Our target is a DNA-binding helix-turn-helix protein with this sequence: MSEFNTRLTDLRENKGWSKTYVAKAVGLKSMQTYANWEYGRTEPDFKMLTKIAKLFDVSTDYLLSGNKDKQPKEADLADQETVFTYEGEKISSEDLKYIKRILRGGKA

We start from this minibinder: SAIKEMLEFIAKSIVNLLNEAPAPDDVEENKKEIIAALNTFDREKLRKNMAEFIAGVSDPDIRYDLEELVKEYEEVLSALEAAAAQ

Computed backbone of the complex, before any changes:
Amino acid sequence: MSEFNTRLTDLRENKGWSKTYVAKAVGLKSMQTYANWEYGRTEPDFKMLTKIAKLFDVSTDYLLSGNKDKQPKEADLADQETVFTYEGEKISSEDLKYIKRILRGGKA
Amino acid sequence: SAIKEMLEFIAKSIVNLLNEAPAPDDVEENKKEIIAALNTFDREKLRKNMAEFIAGVSDPDIRYDLEELVKEYEEVLSALEAAAAQ
């Protein structure tokens, strides 16, 4: 049975994302806060858990329990592209694409 | 700009990780030099001092994360410099 921290690592690696990218995308002030969640040293609060679930397109129930059959709670049709925020500030979709490319392309 | 904000985020992440890393006293000066290099955008000083600091760090997760952050810092700094040359 996988733990929350291991599921988080698996989700990120399946997307091909760095810890730095995920930390920035969910609005953290440093990568280390995110990394400690993956290492099992700390846990996100419920508000942050919702952001993580949305970023990875999974349910919070899957994150907490590991139920892989759980569909995201989003509507079947995306109403528009999701805009990620940092502490109430938006990151434009162009900037996000560029940052994703930089950080993804640098990962072995 | 978003590029500059990402560079600052990476630099802050490095500093936080340096402060959390258990490392012997003989690499404390390297930590100070890393922070200085981040403040002056000095790749050579960053790379050299980070390599020396990492050699003193026993936690493989911390070593890996520091190596990744330095790579990301250099990539984003290059992107920032390219944008500024416009």

Every structure here is computed, and every verdict on binding is a prediction drawn from a modeled interface, not a measurement.

The first candidate swaps I to Y at position 3, K to D at 12, L to P at 17 and V to F at 76. By prediction, this variant should bind far less tightly than the starting design. Originally, binder I3 rests on target Y98 and L17 on target Q32, while K12 and V76 graze the target's K29 and I102. The variant cannot be placed reliably. Proline may disrupt the first helix, but we cannot separate the four swaps.

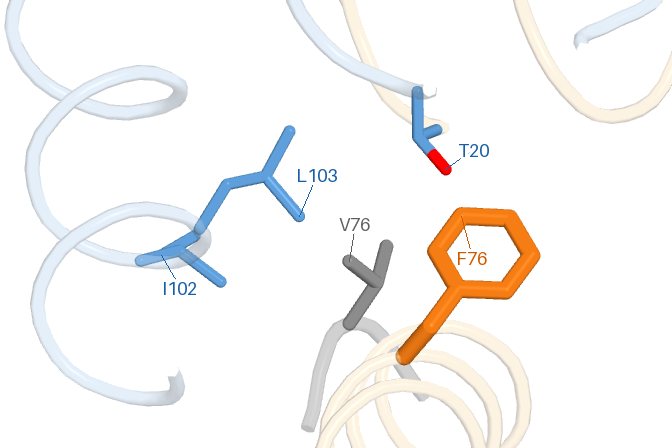
V to F at position 76, overlaid on the earlier pose, with the old side chain gray, the new one orange and target T20, I102 and L103 blue. Throughout, dashed lines are the polar contacts of just the one model drawn; the text goes by what most predictions agree on, which may be fewer bonds.

Next come K to Y at position 12 and E to W at 72. Judged against the start, still our current lead, they confer greatly diminished predicted binding. Binder E72, on the fourth helix, hydrogen-bonds to target S18 and T20 and lies against L103. Tryptophan cannot accept those bonds as a carboxylate does, which may be why no credible complex emerges.

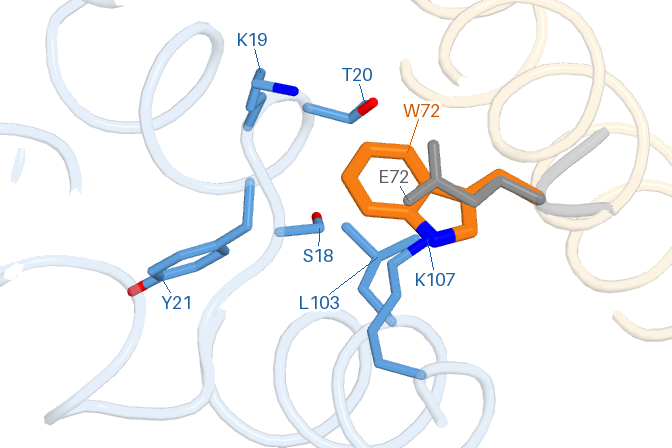
E to W at position 72, overlaid on the earlier pose near target S18, T20 and L103.

Now we swap Y to E at position 64, K to D at 71, E to N at 72 and Y to F at 73. Owing to these swaps, the modeled complex weakens. Binder E64 gains a salt bridge to target K19, and binder E68 picks up contacts nearby, while positions 71 and 73 stay off the target. But N72 keeps the bond to target T20 without the one to S18, so its shorter reach may cost more than the gains repay.

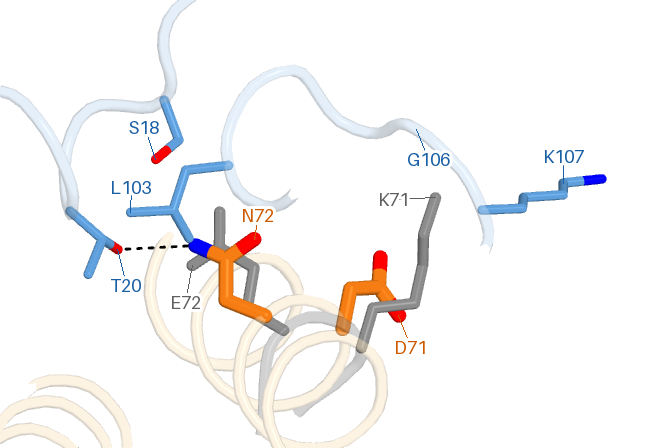
E to N at position 72 and K to D at 71, with target S18, T20 and L103.

After E to N at position 20 and D to F at 65, the binder is expected to bind far more loosely. In the current lead, E20 hydrogen-bonds to target Q32, and D65 engages the target through a salt bridge to K19, a hydrogen bond to Y39 and contact with M31. We get no dependable new structure, but phenylalanine can supply neither polar interaction.

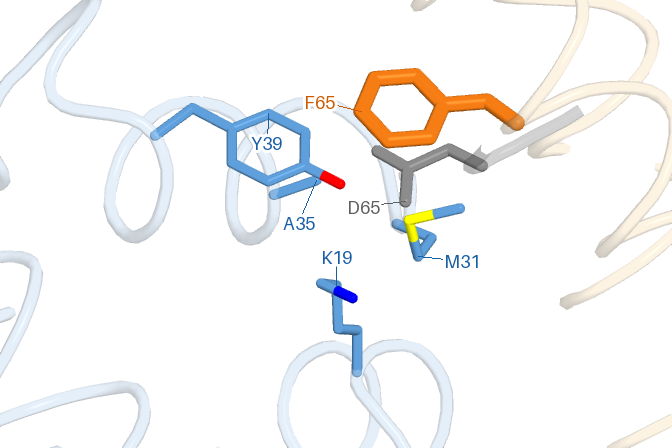
D to F at position 65, with target K19, M31, A35 and Y39.

The candidate with F to A at position 9 and L to V at 69 should, as modeled, bind much less tightly than the current lead. Binder F9 nestles among target T20, A23, K24 and the stretch from L28 to M31, and binder L69 also leans on M31. Both swaps remove hydrophobic bulk, plausibly why the variant finds no convincing fit.

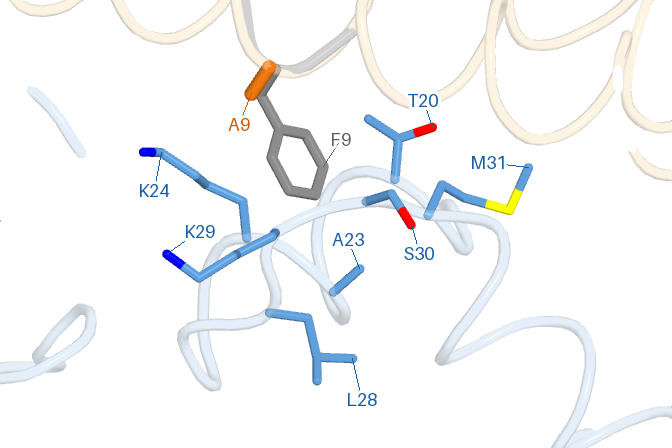
F to A at position 9, overlaid on the earlier pose among target T20, A23, K24 and M31.

Judged against the current lead, L to F at position 69 with E to D at 72 confers sharply reduced predicted binding. The placement is uncertain, so we can only infer why: phenylalanine may crowd target M31, and aspartate, though still acidic, may fall short of target S18 and T20.

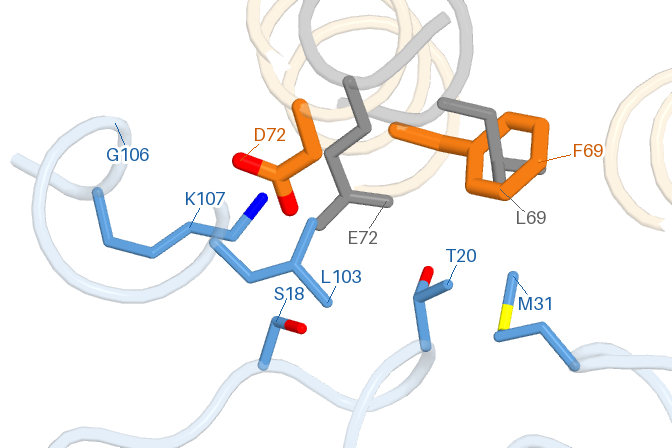
E to D at position 72 and L to F at 69, overlaid on the earlier pose near target S18, T20 and M31.

Consider D to H at position 61 and Y to R at 64. Owing to this pair, the complex is predicted to strengthen. H61 lies against target Y39, as the aspartate did. R64 has no lasting contact where tyrosine brushed target K19, but binder E68 now forms a salt bridge with that lysine, so the benefit may be indirect. This becomes the current lead.

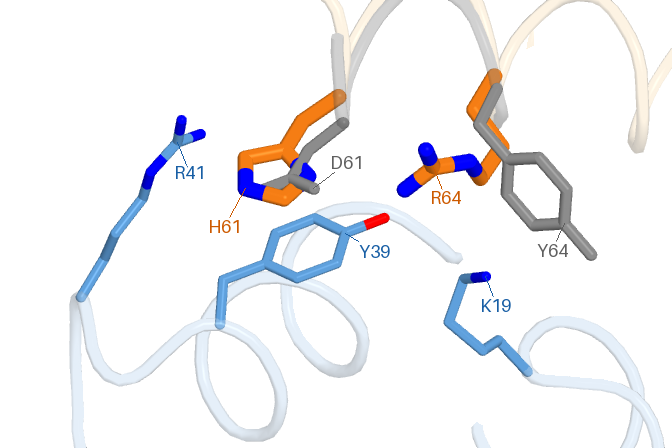
D to H at position 61 and Y to R at 64, with target K19, Y39 and R41.

After N to D at position 16, E to T at 20, V to A at 70 and E to R at 75, the binder is predicted to bind more tightly. Contacts that were marginal in the current lead become hydrogen bonds: binder D16 to target S30, binder T20 to target Q32, and binder R75 to the backbone of target L103. The long arginine also reaches target G105. Position 70 stays off the interface, and binder A79 loses target Y98. The new bonds plausibly explain the gain, and we carry all four swaps forward.

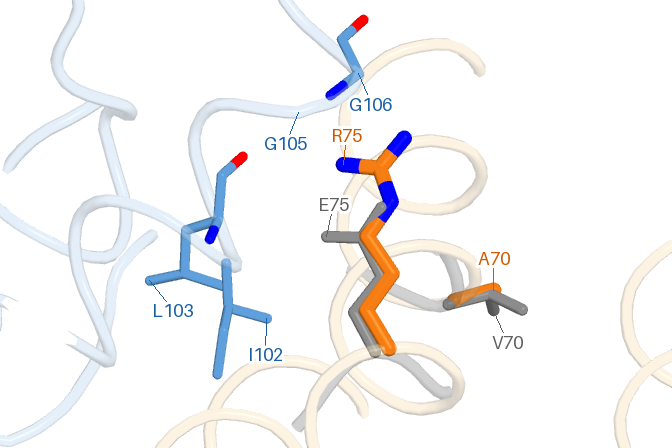
E to R at position 75 and V to A at 70, with target I102, L103 and G105.

The candidate with E to D at position 5 and K to S at 12 is expected to bind about as well as the current lead. Before and after, these positions only skim target K24 and K29, so little seems at stake. Binder A2 loses its contact with target D95, and we keep neither swap.

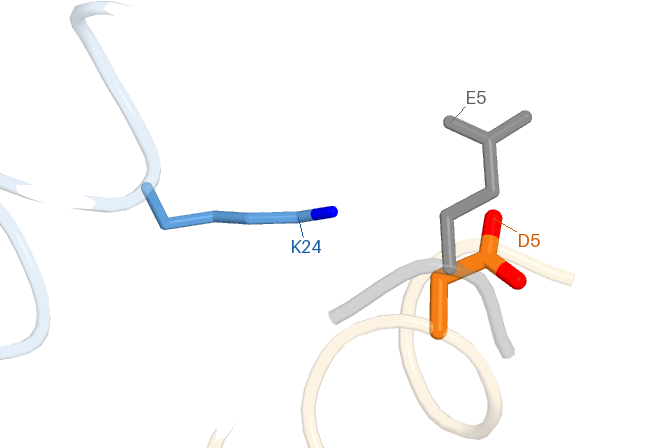
E to D at position 5, with target K24.

Now take A to K at position 2, D to F at 59, H to I at 61 and R to W at 75. Judged against the current lead, they confer much poorer predicted binding. I61 still meets target Y39, but K2 leaves target D95, the loop residue F59 gives up a salt bridge to target R41, and W75 loses target L103 and G105. The binder shifts, pulling its I3 and M6 off target Y98, I99 and L103. Losing polar anchors may thus disturb hydrophobic packing elsewhere.

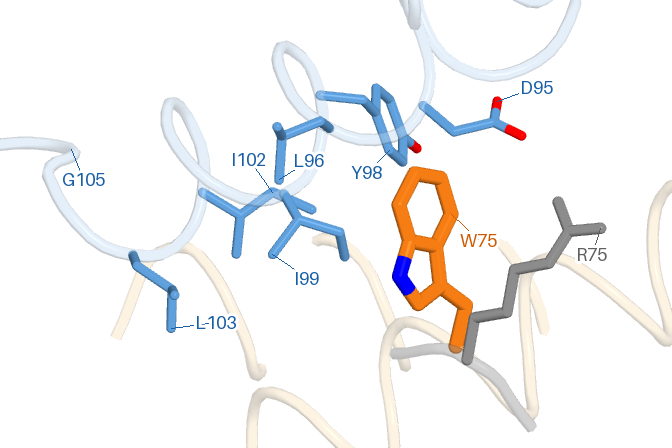
R to W at position 75, with target Y98, I102, L103 and G105.

Then we have D to P at position 16, L to F at 17, R to A at 64 and L to F at 69. Owing to these swaps, the modeled complex weakens greatly, with no trustworthy arrangement. Proline removes the side chain that bonds to target S30 and may distort the first helix. The phenylalanines may crowd target Q32 and M31, where leucines sat. Any relief from removing a positive charge near target K19 appears insufficient.

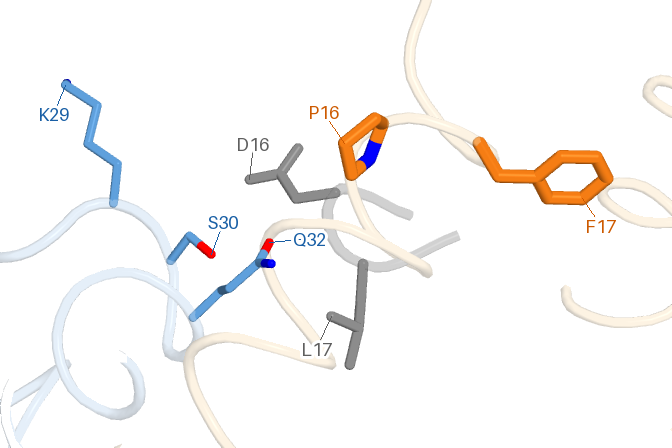
D to P at position 16 and L to F at 17, overlaid on the earlier pose near target K29, S30 and Q32.

After F to S at position 9 and E to Q at 72, the binder is expected to bind much more loosely. Its position on the target is unresolved. Small, polar serine presumably leaves the phenylalanine's pocket unfilled, while glutamine keeps the length but drops the charge facing target S18 and T20. Either or both could be responsible.

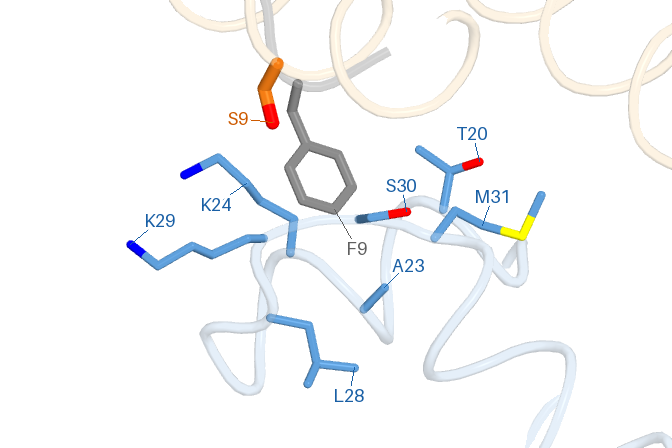
F to S at position 9, overlaid on the earlier pose among target A23, K24, L28 and M31.

The candidate with D to Q at position 16 and T to H at 20 should, as modeled, bind less tightly than the current lead. Q16 preserves the hydrogen bond to target S30, but H20 loses the one to target Q32. A ring may suit that spot less than threonine's hydroxyl, although the lost charge at 16 could also matter.

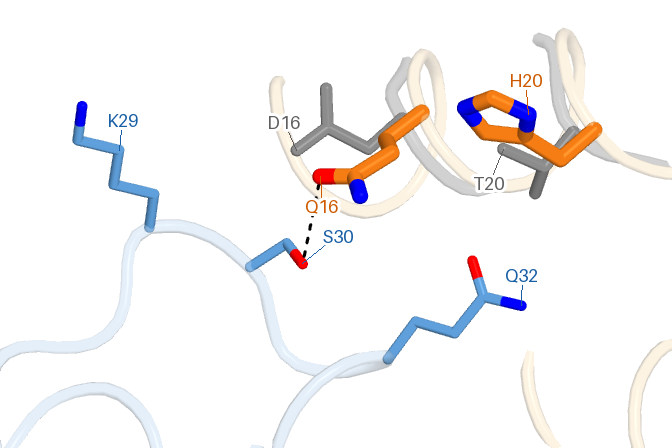
D to Q at position 16 and T to H at 20, with target K29, S30 and Q32.

Next are E to K at position 5, D to E at 16, T to Y at 20 and A to G at 79. Judged against the current lead, they confer far weaker predicted binding. E16 still bonds to target S30, but Y20 merely grazes target Q32, and K5 puts a positive charge near target K24. G79, a poor helix former, loses target I102. Binder F9 also slips off target M31, and R75 off target G105, so several losses probably add up.

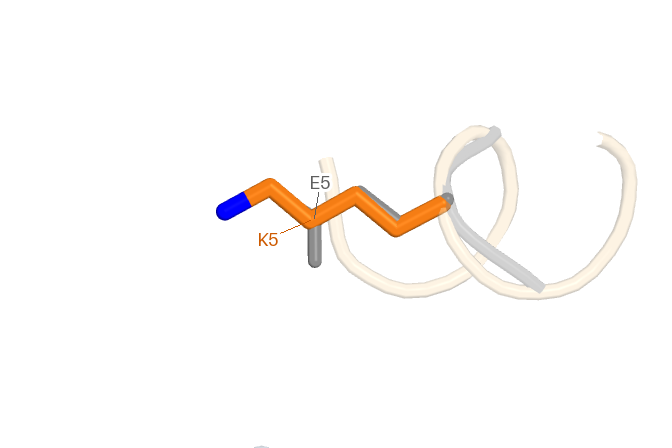
E to K at position 5, with the old binder overlaid on the new pose and no target residue close enough to draw.

We turn to F to G at position 9, L to D at 17, D to E at 59 and D to Y at 65. Owing to these swaps, the complex is expected to weaken severely. There is no reliable structure to inspect. E59 retains the charge that paired with target R41, but glycine removes the pocket-filling ring, aspartate replaces the leucine against target Q32, and tyrosine cannot form a salt bridge with target K19.

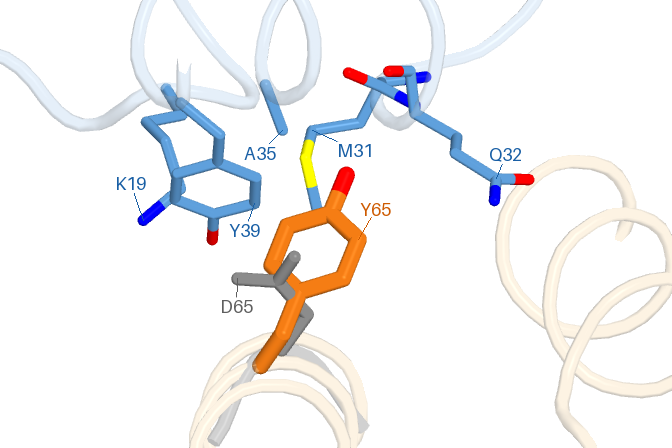
D to Y at position 65, overlaid on the earlier pose near target K19, M31 and Y39.

After F to V at position 9 and I to H at 10, the binder is predicted to bind far more loosely. No clear binding mode appears. Valine is hydrophobic, but probably too small to span target T20 to M31 as phenylalanine does. Histidine complicates the reading by adding polarity where isoleucine lightly met target T20 and L103.

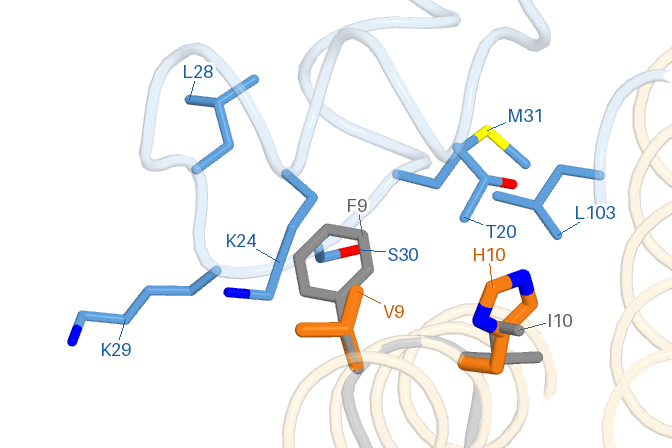
F to V at position 9 and I to H at 10, overlaid on the earlier pose near target T20, M31 and L103.

The candidate with K to A at position 12 and E to L at 52 is expected to bind more tightly than the current lead. A12 only brushes target K29, as lysine did, and position 52, on the third helix, stays off the target. Binder D16 settles against target S30 and adds a hydrogen bond to Q32, while binder A2 leaves target D95. Removing a positive charge near K29 may help, but the swapped residues' own contacts do not explain the gain. We carry both forward.

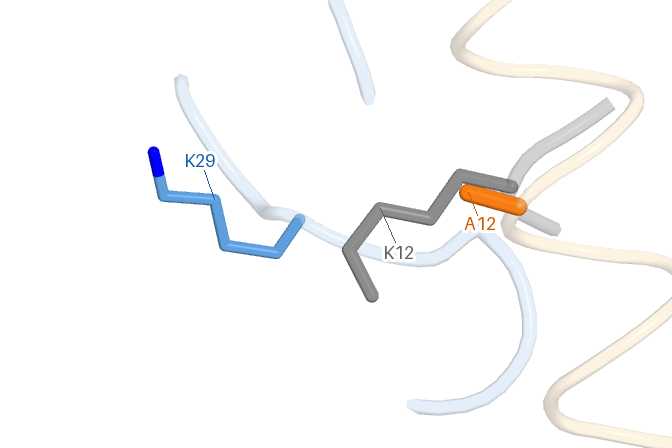
K to A at position 12, with target K29.

Judged against this new lead, N to H at position 49 with I to D at 62 confers essentially no change in predicted binding. Position 49 remains out of contact. D62 gains a salt bridge to target R41, but binder D16 loses its bond to target Q32, and the two may cancel. Neither swap is kept.

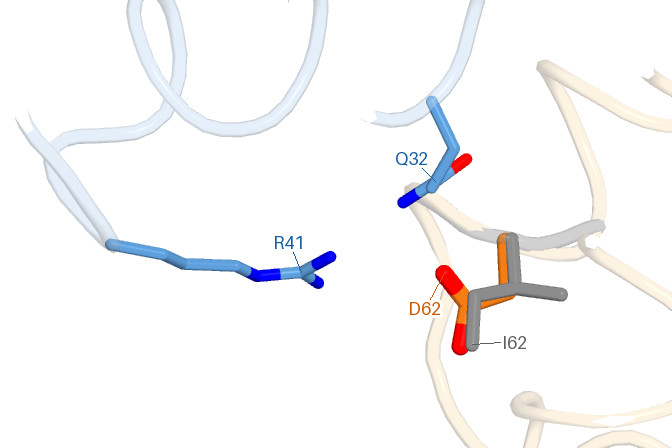
I to D at position 62, with target Q32 and R41.

The best design overall therefore carries A12, D16, T20, L52, H61, R64, A70 and R75, and is predicted to bind far better than the start, with a confidently modeled interface. Here is its sequence: SAIKEMLEFIAASIVDLLNTAPAPDDVEENKKEIIAALNTFDREKLRKNMALFIAGVSDPHIRRDLEELAKEYERVLSALEAAAAQ

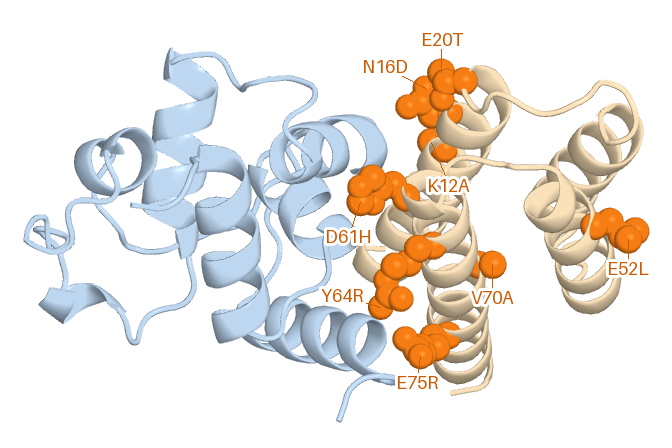
The whole final complex, with the target pale blue, the binder pale orange and side chains that differ from the start as orange spheres.

So what does this target want? On the binder's first helix, the predictions favor a large aromatic, F9, in the pocket between target T20 and M31, with hydrophobic I3 and M6 against target Y98, I99 and L103. Further along, they favor compact polar side chains: S13, D16 and T20 hydrogen-bond to the target's S30 to Q32 stretch, with binder L17 packed alongside.

On the fourth helix, they favor acidic D65 for target K19 and Y39, and the full reach of E72 for target S18 and T20. Leucine at 69 suits target M31, H61 covers target Y39, and V76, A79 and the long R75 meet the target helix running from Y98 to G105. An acid at loop position 59 pairs with target R41.

The predictions disfavor shrinking F9, replacing E72, putting proline in the first helix, and placing bulky rings at binder positions 20, 65, 69 or 75. Because every candidate combines swaps, each of these preferences is an inference from the pattern as a whole.